The target was a MarR family winged helix-turn-helix transcriptional regulator from Streptomyces.

Target sequence: MHRAQKRHLEPLALTPAQSRLLRIVAHCDTPPRMADLAARLDVVPRAVTTLVDALEAADAVRRVPDPANRRVVRIELTETGRTTLGALRSARRAAAEDILAPLTADQREVLGGLLATLVDDGPGRHR

Starting binder sequence: SSRRRRREERERRMLRRLARRLLRIFGPRYPRVRDVLADYLADEDGEVDDLIDELFERADEDPEEREPYRLLFAMIEFFKALLQ

The predicted pose of the binder on its target:
């Protein structure tokens, strides 16, 4: 069995569910509870525990006690978690540039103008 | 800060209009892309970055609709960058 081949995948290999959980934590004003994450992800509590365990093992989040009730566990974004999100967004931006690479700079400017026209409801209101 | 908030709201409205137009154009032929765009638009509090991330991730997971996922992801990301 060649399990070693799977371990050569890149350092940013988060699953889509893990990435979504990380994004939710980053956008919360207050570190969310496990139940809040389950509700927002629309998954059962065991699934949230699995995702949090993986992200904590990657040092992207950490479990912290609620200051008002130390029996409640909240999920906090770490500095590594912030760096990981930044890297994911940079990879996203680079991938979009690769897809657009066949277009010249002039063609990209034309595309930008066409997209702006497409969303502008002002003078072209008649349909 | 107040000016920054107004700019961010205008950007958000324009990106939702783009998503709505793309739904009209691609939705009839690509049912899974349609559902992703429709779900985003149904959520009045939806973040465009979450839409872009989902389109990007689904391009790797769905070989049947890979090309429209890739195209829409790139167009929305490109337009978002222009608005900043």
């Amino acid at each position: 069995m060649h399990r070693a081949q799977k371990r050569h995948l890149e350092p940013l290999a988060l699953t889509p569910a893990q990435s979504r959980l990380l994004r939710i934590v980053a956008h919360c004003d207050t570190p969310p509870r496990m139940a809040d994450l389950a509700a927002r992800l629309d998954v059962v509590p065991r699934a949230v525990t699995t995702l949090v365990d993986a992200l904590e093992a990657a040092d992207a989040v950490r479990r912290v006690p609620d200051p008002a009730n130390r029996r409640v566990v909240r999920i906090e974004l770490t500095e590594t978690g912030r760096t990981t999100l930044g890297a994911l967004r940079s990879a996203r931006r680079a991938a979009a540039e690769d897809i657009l690479a066949p277009l010249t700079a002039d063609q990209r400017e034309v595309l930008g103008g066409l997209l702006a026209t497409l969303v502008d409801d002002g003078p072209g209101r008649h349909r | 800060s107040s000016r920054r908030r107004r700019r961010e709201e205008r950007e958000r409205r324009m990106l939702r209009r783009l998503a709505r137009r793309l739904l009209r154009i691609f939705g009839p032929r690509y049912p899974r892309v349609r559902d992703v765009l429709a779900d985003y638009l149904a959520d009045e509090d939806g973040e465009v970055d979450d839409l872009i991330d989902e389109l990007f991730e689904r391009a790797d997971e769905d070989p049947e609709e890979r090309e429209p996922y890739r195209l829409l992801f790139a167009m929305i990301e490109f337009f978002k960058a222009l608005l900043q």

Every structure here was predicted, and every binding outcome was computed from those structures rather than measured.

The first round combined Y30F+E77Q. The binder's loop residue Y30 had no steady target contact, while E77, in helix 4, formed a salt bridge with target R92 and touched A96. Introducing the pair left predicted affinity about unchanged, so the starting design remained the parent sequence, the one to beat. F30 stayed uninvolved and Q77 hydrogen-bonded to R92, suggesting that a neutral amide could replace the charge.

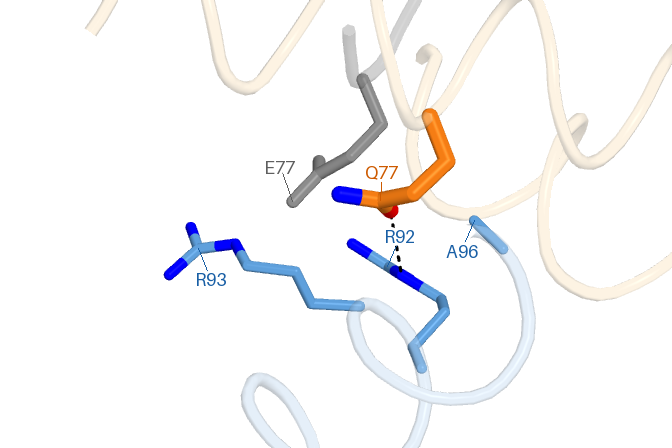
E77Q beside target R92, R93 and A96, with the old side chain gray, the new one orange and target residues blue. These views use one predicted model apiece and draw its polar contacts as dashes; the discussion ignores those that don't recur across predictions.

Round 2 paired L18E+E77H, changing a helix 1 leucine that lay against target V119, along with R92's partner. After these edits, the binder was predicted to hold on far more loosely than the parent sequence. It could not be placed reliably on the target. A charge beside greasy V119 may have been costly, but histidine could also have contributed.

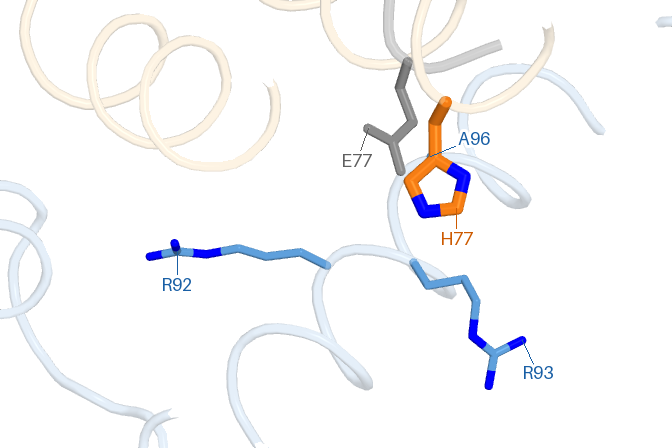
E77H with target R92, R93 and A96.

Round 3 tried F78A+F79V in helix 4. F78 touched target L100, R108, L111, G112 and L115, while F79 met L115, A116 and V119. The variant's predicted affinity fell sharply. No dependable binding arrangement emerged, probably because the smaller side chains left this hydrophobic surface uncovered.

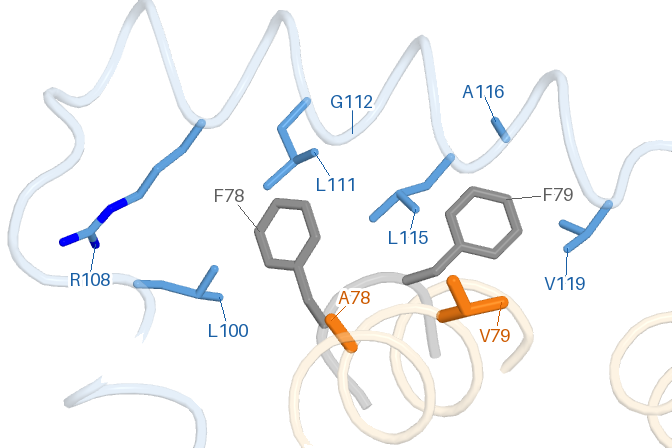
F78A+F79V with target L100, R108, L111, L115 and V119.

Round 4 made D45E, at a loop position without steady target contact. Compared with the parent sequence, the binder showed essentially no change in predicted affinity, and the edit was dropped. The longer glutamate only grazed target R40, apparently too little to matter.

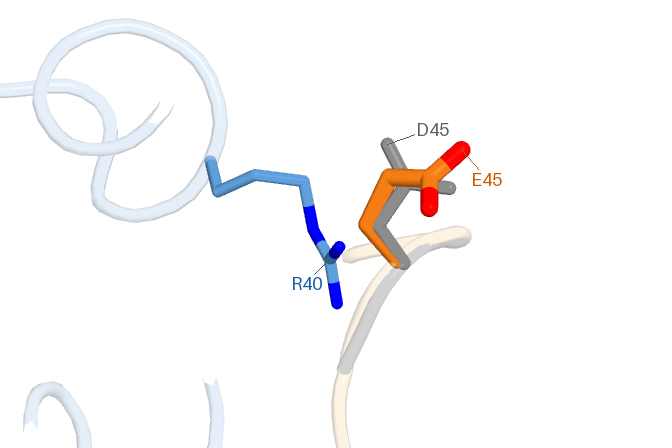
D45E near target R40, with the old binder laid onto the new pose.

Round 5 tested F78Y, adding a hydroxyl to the ring that lay among target L100, L111 and L115. Introducing it increased predicted affinity, and this variant became the parent sequence. Y78 kept L100, R108 and L111 and hydrogen-bonded to the R108 backbone, while binder M75 picked up L115. Keeping the ring while adding a polar anchor plausibly helped in this setting.

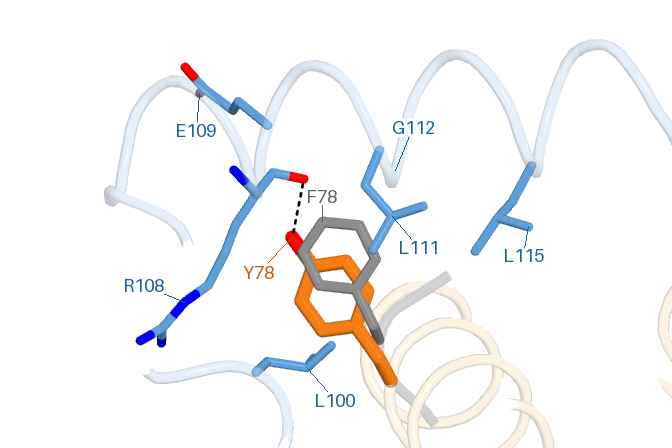
F78Y among target L100, R108, L111, G112 and L115.

Round 6 combined R4M+E77I. Binder R4, in helix 1, formed a salt bridge with target D29, while E77 bridged to R92 and touched R93 and A96. Afterward, the modelled hold was looser than that of the parent sequence. M4 had no steady contact, and I77 rested on R92 and A96. Losing both salt bridges without a polar replacement may explain the decline.

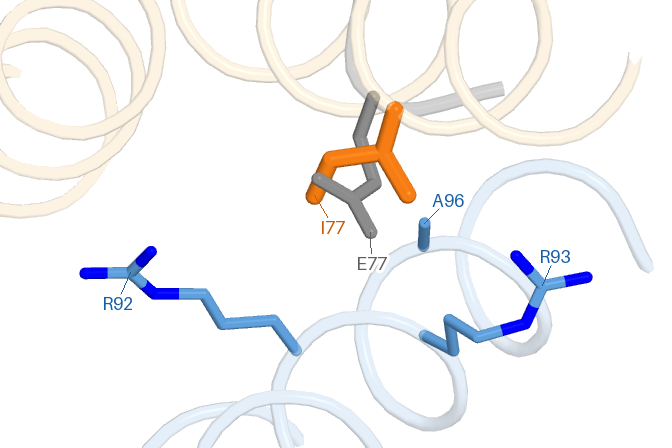
E77I with target R92, R93 and A96.

Round 7 brought E57Y+E77Q. Binder E57, in helix 3, only brushed target P16, and E77 still paired with R92. The variant's predicted affinity increased, and both edits were carried forward. Y57 settled against P16, and Q77 touched R92, R93 and A96. The binder also shifted, its D43 gaining a salt bridge to target R20 as R4 lost D29. Aromatic rings suit proline, and E77Q had seemed neutral earlier, which pointed toward Y57 without isolating it.

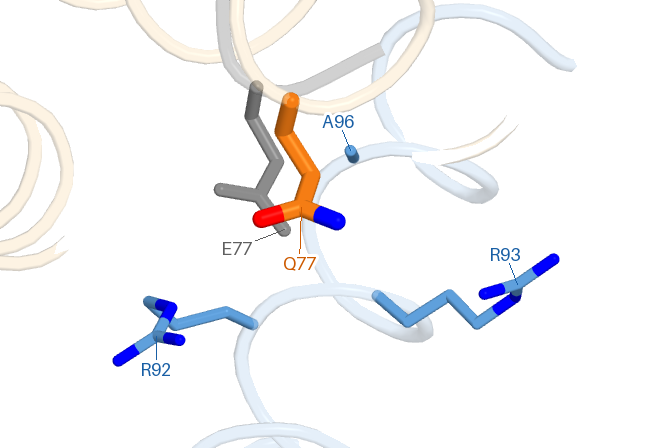
E77Q with target R92, R93 and A96.

Round 8 tried F73L+A74L in helix 4. F73 spanned target R92, A95, A96 and I99, while A74 sat against A96, I99 and L100. Relative to the parent sequence, the binder showed a large loss of predicted affinity. L73 merely skimmed I99, L74 touched I99, L100 and L111, and binder Q77 lost R92 and R93. Removing the broad ring while enlarging its neighbor probably spoiled the close fit.

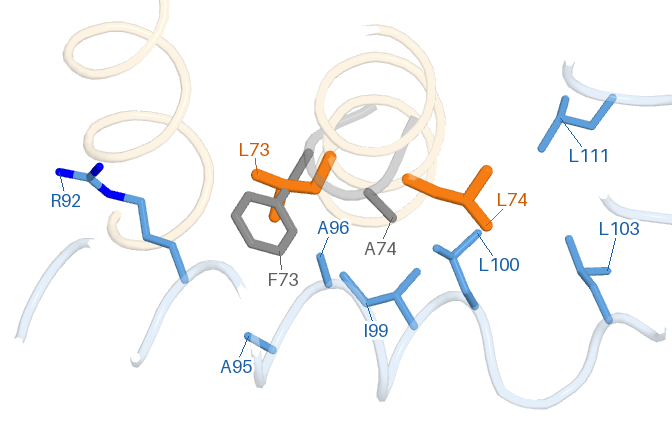
F73L+A74L with target R92, A95, A96, I99, L100 and L111.

Round 9 paired D53S+A74W, changing the same alanine and a helix 3 aspartate that bridged to target R23 and R92. Introducing them greatly decreased predicted affinity. The binder's position became uncertain. Tryptophan may have crowded the interface, as leucine might have before, but the lost negative charge was an equally plausible cause.

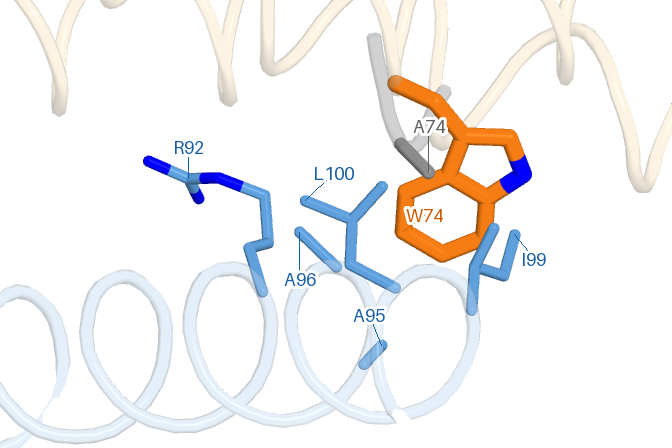
A74W with target A96, I99 and L100.

Round 10 combined F56L+Y78F. Binder F56, in helix 3, touched target A95, and Y78 supplied the hydrogen bond to R108. After these edits, the binder was expected to hold on about as tightly as the parent sequence, which was retained. L56 kept A95, while F78 lost the hydrogen bond but touched G112. The hydroxyl's earlier benefit may therefore have depended on its surroundings, or been offset here by L56.

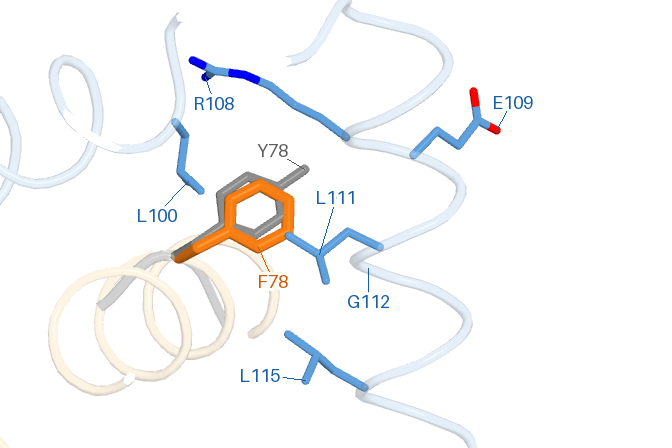
Y78F among target L100, R108, L111, G112 and L115.

Round 11 tested D50Y+L82H. Binder D50, in helix 3, formed salt bridges with target R20 and R23, while L82, in helix 4, lightly met G112. The variant's predicted affinity decreased. Y50 lay against R20 and I24, H82 made no steady contact, and binder D43 lost its bridge to R20. A ring was probably a poor substitute for an acid among these arginines.

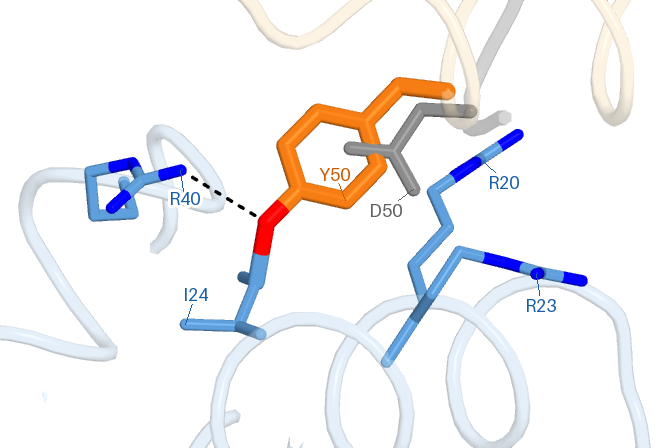
D50Y with target R20, R23, I24 and R40.

Round 12 made D49A+L71I. Binder D49, in helix 3, touched target R23 and bridged to R92, whereas L71, in helix 4, had no steady contact. Compared with the parent sequence, the binder showed a gain in predicted affinity, and both edits were kept. A49 still touched R23, I71 remained uninvolved, and binder F56 gained contact with R92. Removing the acid may have freed R92 to settle against that ring, though neither edit was tested alone.

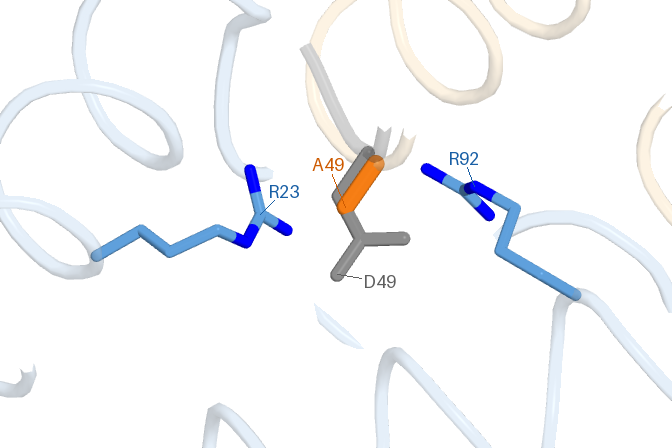
D49A with target R23 and R92.

Round 13 tried R70Y, at a helix 4 position resting on target I99. Introducing tyrosine decreased predicted affinity. Y70 also touched I99, so the contacts did not explain the loss.

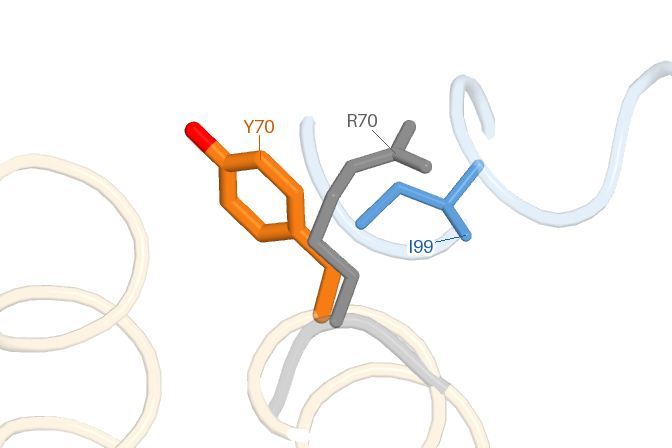
R70Y beside target I99.

Round 14 paired E11N+M14L in helix 1. E11 had no steady target contact, and M14 grazed target V119. Afterward, the modelled hold was about as tight as before, and the parent sequence stayed. N11 remained uninvolved, while L14 met V119 more fully. That apparently added little, perhaps because binder L18 and F79 already covered the valine.

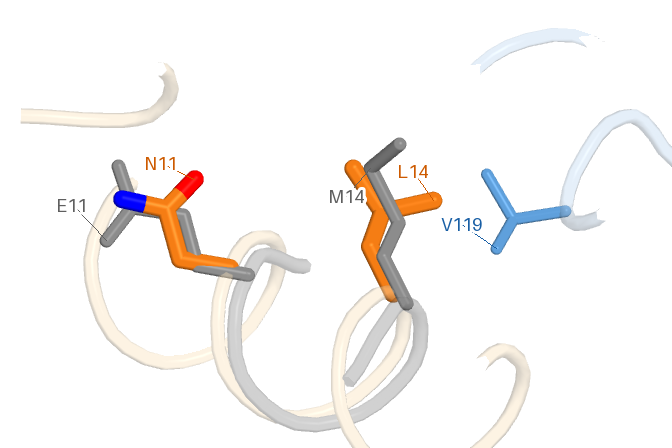
E11N+M14L with target V119.

Round 15 combined I52Q+E54L in helix 3, where I52 lay against target R92 and E54 against P16. The variant's predicted affinity decreased. Both replacements kept those partners, but binder F56 lost R92. Disturbed packing around that arginine was one possible cause.

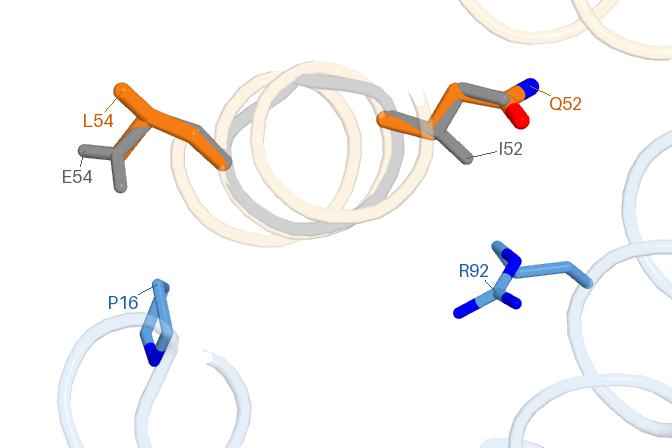
I52Q+E54L with target P16 and R92.

Round 16 tested A81E, at a helix 4 alanine just reaching target R93. Relative to the parent sequence, the binder showed a loss of predicted affinity. E81 formed a salt bridge with R93 but approached the like-charged target E97, while binder F56 lost R92 and Q77 lost R93. Repulsion and lost packing probably outweighed the new bridge.

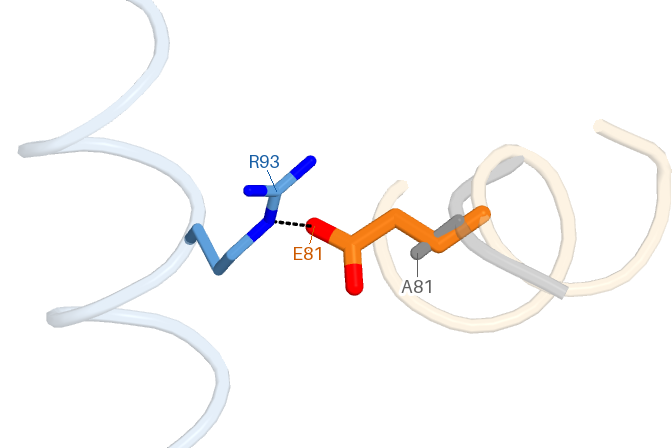
A81E beside target R93.

The best design came from round 12 and carried D49A+E57Y+L71I+E77Q+F78Y. It was predicted to bind far better than the start, with a confidently modelled interface.

Final binder sequence: SSRRRRREERERRMLRRLARRLLRIFGPRYPRVRDVLADYLADEDGEVADLIDELFYRADEDPEEREPYRILFAMIQYFKALLQ

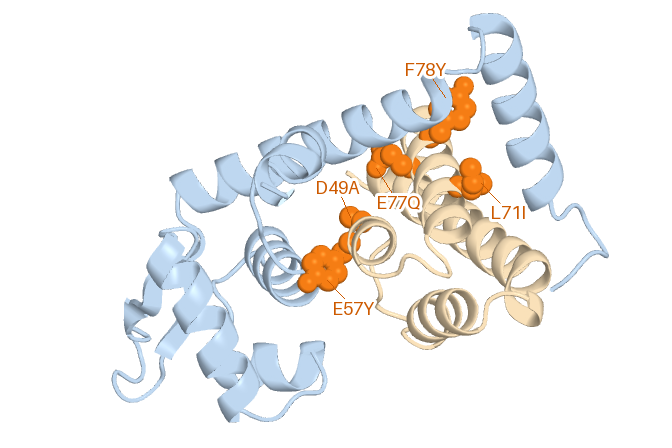
The whole final complex, with the target pale blue, the binder pale orange and side chains that differ from the start as orange spheres.

The predictions favored a binder whose helix 4 covered the target's hydrophobic surface from A95 to V119, with aromatic rings at binder positions 73, 78 and 79, a small alanine at 74 and arginine rather than tyrosine at 70. Helix 1 added L18 against target V119, with R17 and R21 bridging to target D121.

Facing target R20, R23 and R92, the favored binder kept acids at 43, 50 and 53, but accepted alanine at 49 and glutamine at 77. It placed hydrophobic I52 and F56 against R92, and Y57 against P16. Because most edits came in pairs, these preferences remained partly inferred. The predictions argued against shrinking the helix 4 rings, enlarging position 74, removing the acids at 50 and 53, or adding a salt bridge beside a like charge.